Engineer: The target is the bacterial sulfur carrier protein ThiS: MIVRMGKQSWEFSERMQVRELLRRLNVLPNMVVVVRNGETVTEDEWLEPTDEVEVIRVISGGGGVME

The starting nanobody, numbered sequentially along its chain, is: QVQLVESGGGLVQPGGSLRLSCVASGFTDGPNSVYTMGWFRQAPGKEREGLSRILSFFPDYTSYSDSVKGRFTISRDNAKNTVYLQMNSLKPEDTAVYYCARSRWFTKEAESYKYWGQGTQVTVSS

Folding the sequences together gives this model.
Amino acid sequence: MIVRMGKQSWEFSERMQVRELLRRLNVLPNMVVVVRNGETVTEDEWLEPTDEVEVIRVISGGGGVME
Amino acid sequence: QVQLVESGGGLVQPGGSLRLSCVASGFTDGPNSVYTMGWFRQAPGKEREGLSRILSFFPDYTSYSDSVKGRFTISRDNAKNTVYLQMNSLKPEDTAVYYCARSRWFTKEAESYKYWGQGTQVTVSS
């Protein structure tokens, strides 16, 4: 899977849950929104090797994203 | 069948205002869909420039280039599938063809925008 967060990107060849991806990226789940193939997904959902994933950091207190 | 159509361009004097519209049709969006709408411009002999973007998921989250920050405002009317660019304090340097575009990614990079409108001409001249 291709994963993007800001200017960073990764490739993973294995299936994993969203929570495991966030652990590997060293980000807290409540500090990000995860988008799989153009749709929001939660920590419990699975990411497949063919997925395109974006992790968007949110500004504390809501109402924006970190660039 | 997907389409983006810009309108609202024209001739305006320096210091004036214009509001551009971008109407989207044919996209199959659901309640969880996340995408970015962006405004770009290209003047003759120059590279295409990213101006502003709006993320569909967060209500009214927006971003601006330094060249337009404080003068231009992006907004969205979800009921009309329309994105706007309100352009104030226009300068001759703002003369260009203006494009709206759509991307899956939250990005400034034109290369990441898969869908493009045909463009609308804006001319700022005395």

Analyst: All structures and binding outcomes here are computed predictions, not experimental measurements.

Engineer: The first round is N32A in CDR1. The binder's Asn32 forms a backbone-to-backbone hydrogen bond with the target's Thr40. What happens?

Analyst: The variant is less likely to bind, by the model, so the start remains the running best. It has no reliable pose. Alanine can make the same backbone bond, so that contact alone doesn't explain the loss.

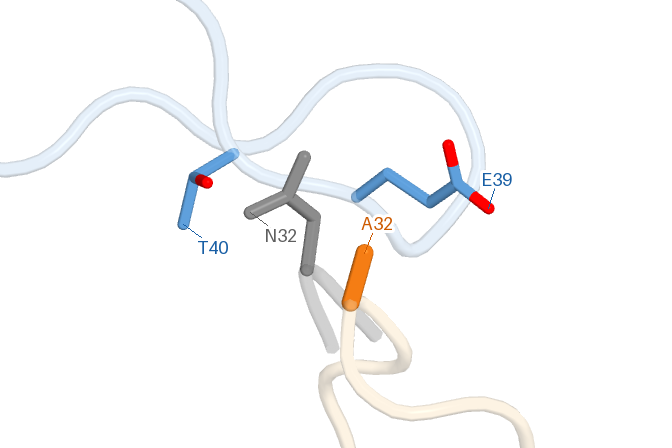
N32A near target Glu39 and Thr40, with the old side chain gray, the new one orange and target residues blue. Here and below, any dashes link polar atoms that lie close in one sampled model; the text counts only contacts that most of the models share.

Engineer: What about W105R in CDR3? The binder's Trp105 rests against target Arg4, Glu52, Val53 and Glu54.

Analyst: Predicted binding becomes far less likely, with no dependable placement on the target. Arginine might seem suited to the glutamates, but it probably cannot replace a broad ring lying across these strand residues.

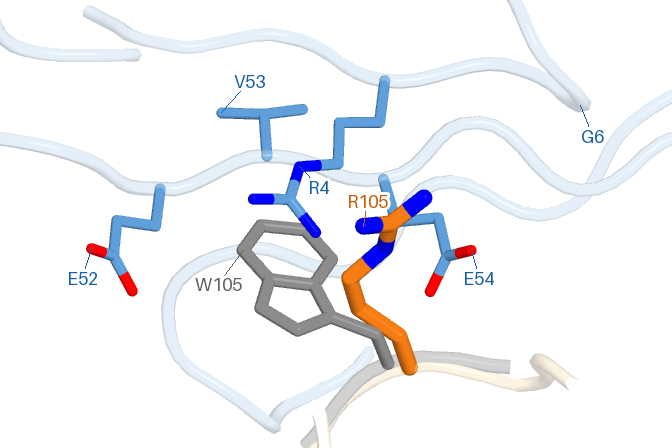
W105R laid onto the earlier design's pose, with target Arg4, Gly6, Glu52, Val53 and Glu54.

Engineer: In CDR2, Tyr61 touches target Gly64 and Val65 and hydrogen-bonds to Glu67. How does Y61N fare?

Analyst: It is about as likely to bind, by the model, and is not kept. The pose shifts, with Asn61 meeting target Val58 and Val65 and hydrogen-bonding to the backbone of Ile59. Binder Leu55 and Phe106 gain contact with target Ile56, while binder Phe57, Phe58 and Trp105 lose target Val33, Val65 and Val53, respectively. The gains and losses may cancel.

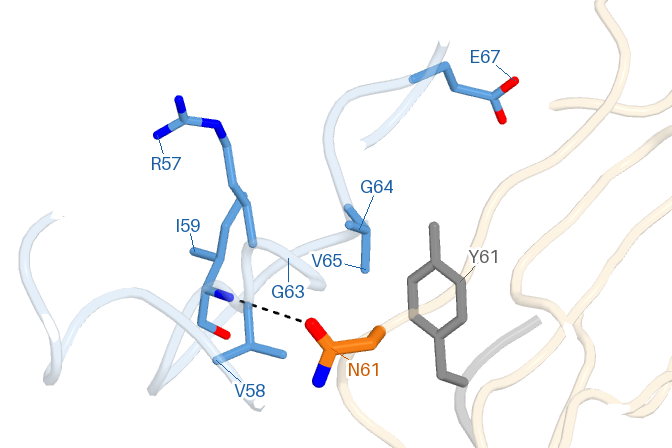
Y61N with target residues including Val58, Ile59, Gly64, Val65 and Glu67.

Engineer: Ser112 in CDR3 only grazes the target's Arg4. What does S112Y do?

Analyst: It lowers the predicted chance of binding, and serine stays. No clear pose emerges, though a bulky ring may be hard to accommodate beside that arginine.

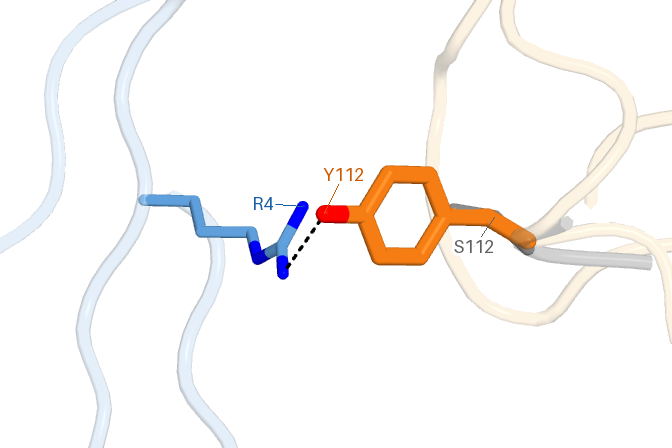
S112Y beside target Arg4.

Engineer: W105L puts leucine where the binder's tryptophan meets target Arg4 and Glu52 through Glu54. What is the result?

Analyst: By the model, this variant is far less likely to bind. Its position on the target is uncertain. Hydrophobic character alone seems insufficient, since leucine has it but lacks the wide, flat face of tryptophan's indole ring.

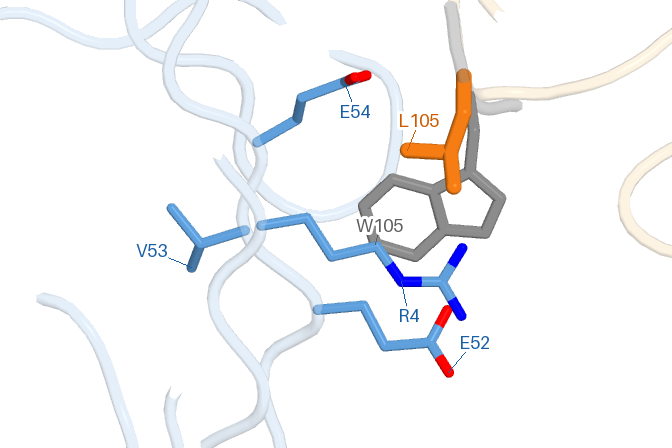
W105L laid onto the earlier design's pose, with target Arg4, Glu52, Val53 and Glu54.

Engineer: And W105Y, with a different aromatic ring against those same target residues?

Analyst: Binding is again far less likely in the prediction, so tryptophan stays. There is no trustworthy pose to inspect, but tyrosine's single ring may cover too little of the patch.

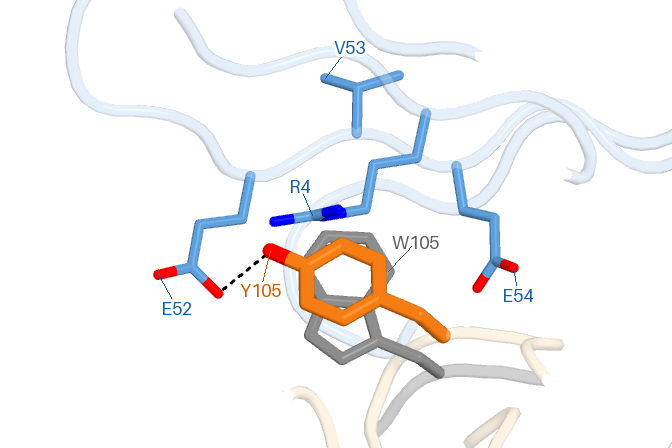
W105Y with target Arg4, Glu52, Val53 and Glu54.

Engineer: The binder's Phe58, in CDR2, lies against target Val58 and Val65. How does F58A compare?

Analyst: The model makes it less likely to bind than the running best and cannot place it with confidence. Cutting the ring back to a methyl group probably removes useful nonpolar contact with the valines.

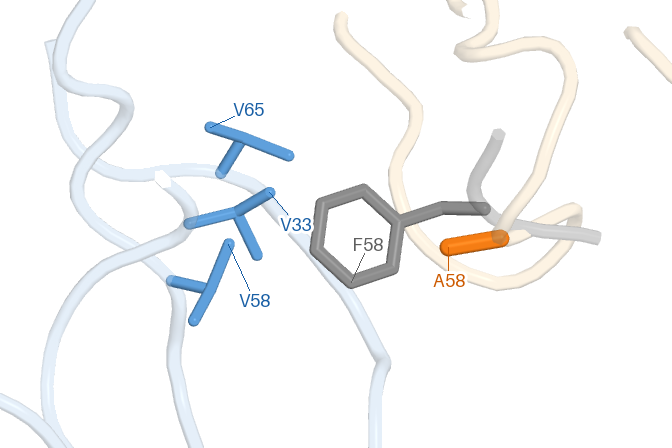
F58A with target Val33, Val58 and Val65.

Engineer: Arg104 in CDR3 forms a salt bridge with target Glu52. What comes of R104H?

Analyst: The computed likelihood of binding falls, and the start is still the running best. The pose is unresolved. Histidine is shorter and mostly uncharged at neutral pH, so it probably cannot maintain the salt bridge.

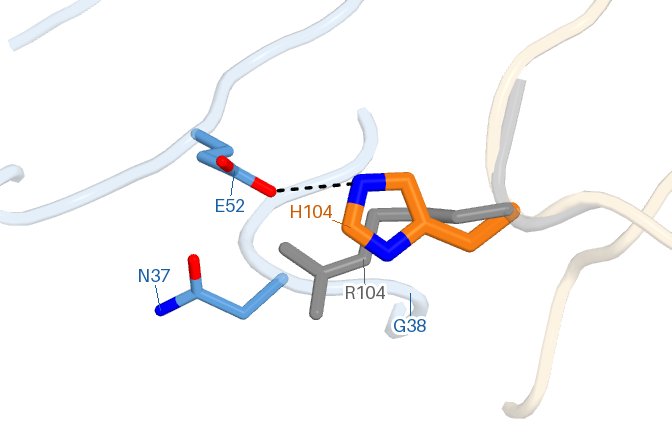
R104H with target Asn37, Gly38 and Glu52.

Engineer: Phe106 in CDR3 hydrogen-bonds through its backbone to target Glu54 and touches Val65 and Glu67. What about F106W?

Analyst: This variant is more likely to bind, by the model, and becomes the running best. Trp106 keeps the backbone bond but drops the other contacts. Binder Leu55 and Tyr61 now meet target Ile56, and Tyr61 hydrogen-bonds to the backbone of target Arg57, while binder Phe57 leaves target Val33. The larger ring may help indirectly, by changing how CDR2 sits.

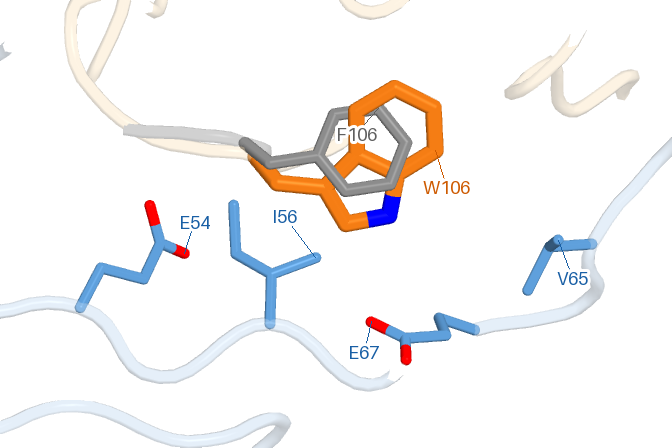
F106W with target Glu54, Ile56, Val65 and Glu67.

Engineer: With F106W carried forward, binder Phe58 contacts target Val33 and Val58. What does F58N do?

Analyst: It leaves the design far less likely to bind, by the model, and is dropped. Asn58 makes no lasting contact with the target, although binder Phe57 regains target Val33. As with alanine, the likely problem is the loss of a large nonpolar side chain against the valines.

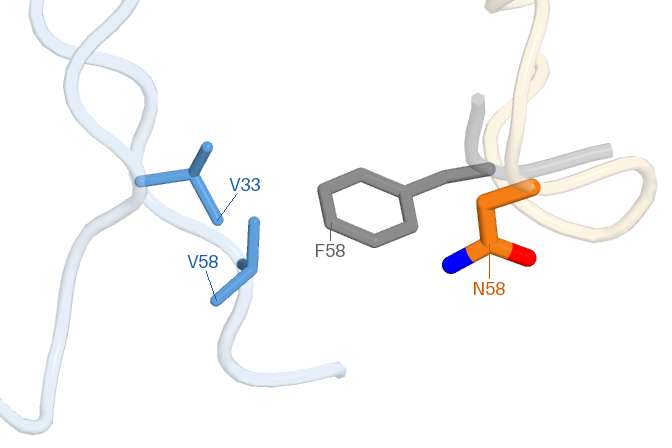
F58N with target Val33 and Val58.

Engineer: Arg53 in CDR2 forms a salt bridge with target Glu67 in the start, but only brushes it in the running best. How does R53P do?

Analyst: The predicted chance of binding drops sharply, with no convincing pose. Such a light contact hardly explains that. Proline restricts the backbone and removes its amide hydrogen, so it may distort the base of CDR2.

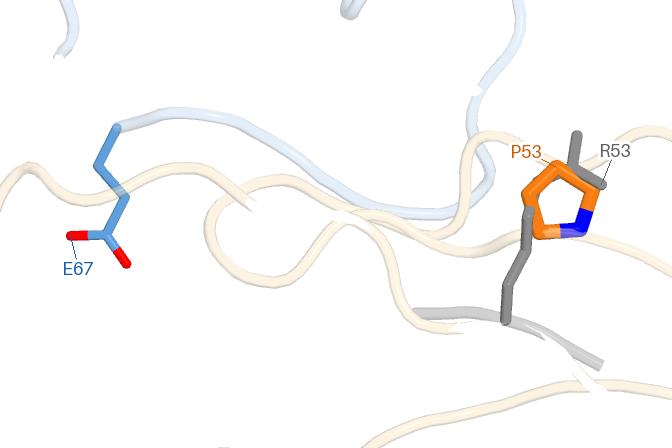
R53P beside target Glu67.

Engineer: Binder Trp105 still lies across target Arg4, Glu52, Val53 and Glu54. What happens with W105A?

Analyst: The alanine variant is far less likely to bind, by the model, and has no reliable placement. Removing the indole presumably leaves that part of the target uncovered.

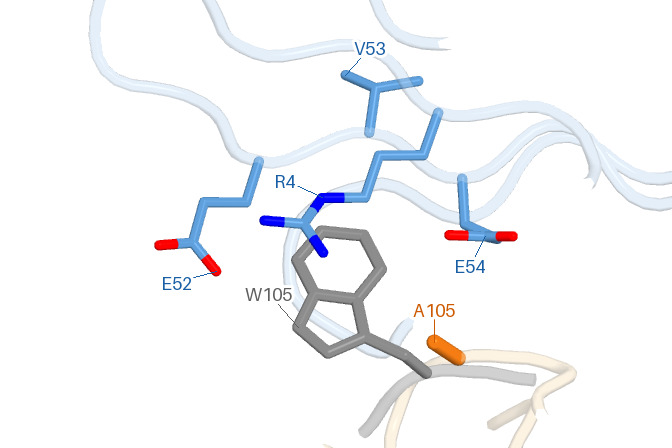
W105A with target Arg4, Glu52, Val53 and Glu54.

Engineer: The only steady contact of binder Trp106 is its backbone hydrogen bond to target Glu54. What does W106Y give?

Analyst: A design less likely to bind, by the model, so Trp106 is retained. Tyr106 preserves the bond and touches target Val65, but binder Tyr61 loses its contacts with target Ile56 and the Arg57 backbone. This suggests that tryptophan supports an arrangement of CDR2 that neither phenylalanine nor tyrosine does.

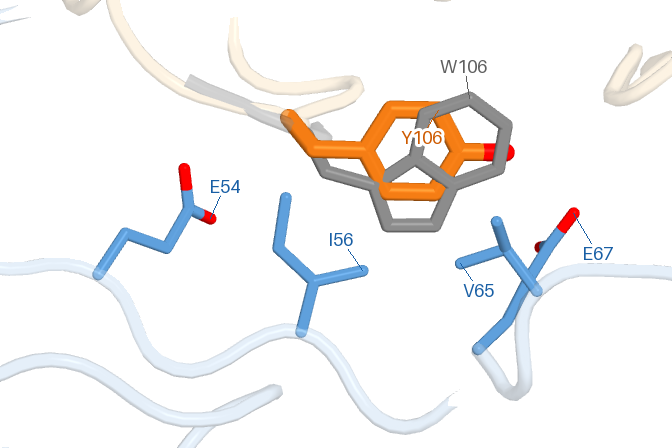
W106Y with target Glu54, Ile56, Val65 and Glu67.

Engineer: In the running best, binder Tyr61 sits against target Ile56, Val58 and Val65 and hydrogen-bonds to the Arg57 backbone. How does Y61K fare?

Analyst: Binding becomes more likely in the model, and the mutation joins F106W in the running best. Lys61 keeps the bond to that backbone but gives up the ring's packing. Binder Trp106 now reaches target Ile56, and binder Asn32 adds a hydrogen bond to target Thr40. A flexible hydrogen-bond donor may leave more room for Trp106. The neutral result for asparagine, in the starting design, also suggests that the ring is dispensable.

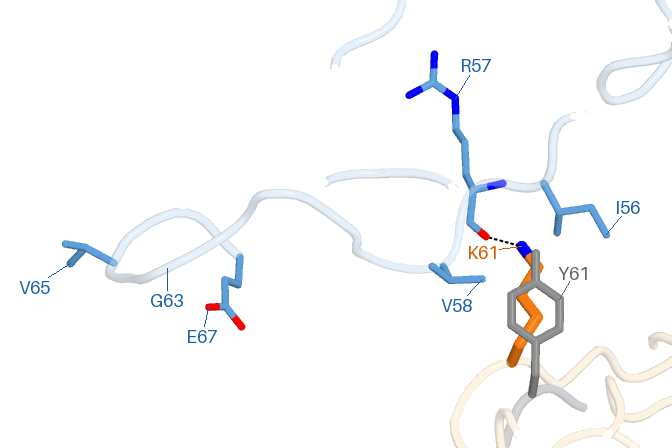
Y61K with target residues including Ile56, Arg57, Val58 and Val65.

Engineer: Binder Trp105 now touches target Arg4, Glu52 and Glu54. What is the effect of W105K?

Analyst: The model rates it far less likely to bind and gives no credible pose, so the running best stands. As with arginine, a positive charge near the glutamates apparently cannot make up for the indole's shape and area.

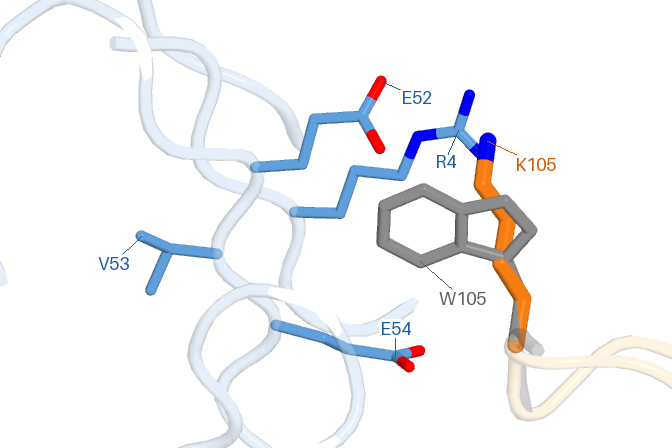
W105K laid onto the earlier design's pose, with target Arg4, Glu52, Val53 and Glu54.

Engineer: Binder Ser112 has no consistent target contact at this point. What about S112E?

Analyst: With it the design is more likely to bind, by the model, and the mutation is kept. Glu112 forms a salt bridge with target Arg4. Charge pairing is the probable reason, since neither serine nor tyrosine offers it.

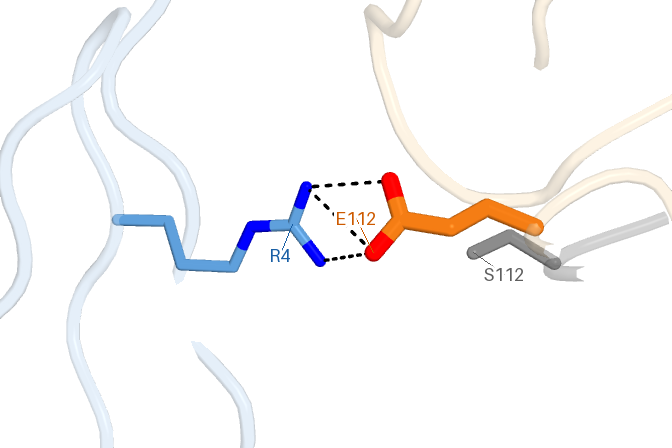
S112E beside target Arg4.

Engineer: Which design is best overall?

Analyst: The one carrying F106W, Y61K and S112E. By the model it is far more likely to bind than the start, and its interface is predicted with confidence. Its sequence is: QVQLVESGGGLVQPGGSLRLSCVASGFTDGPNSVYTMGWFRQAPGKEREGLSRILSFFPDKTSYSDSVKGRFTISRDNAKNTVYLQMNSLKPEDTAVYYCARSRWWTKEAEEYKYWGQGTQVTVSS

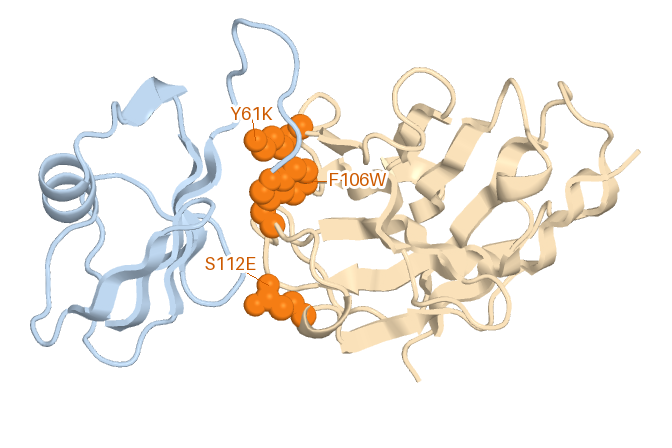
The whole final complex, with the target pale blue, the binder pale orange and the side chains from F106W, Y61K and S112E as orange spheres.

Engineer: What does this target want from a binder?

Analyst: The predictions favor large aromatic side chains at three binder positions. Trp105 lies against target Arg4 and Glu54, and none of the charged, aliphatic or smaller aromatic replacements tried comes close. Trp106 meets target Ile56 and bonds through its backbone to Glu54. Phe58 covers target Val33 and Val58.

Around these, they favor matched charges and hydrogen bonds: binder Arg104 with target Glu52, binder Glu112 with target Arg4, and binder Lys61 with the backbone of target Arg57. In CDR1, Asn32 and Val34 make backbone hydrogen bonds with target Thr40 and Gly38, respectively, though no round tests Val34.

On the binder, the predictions argue against replacing either of those tryptophans, putting a small or polar residue at 58, or using alanine at 32, proline at 53, histidine at 104 or tyrosine at 112.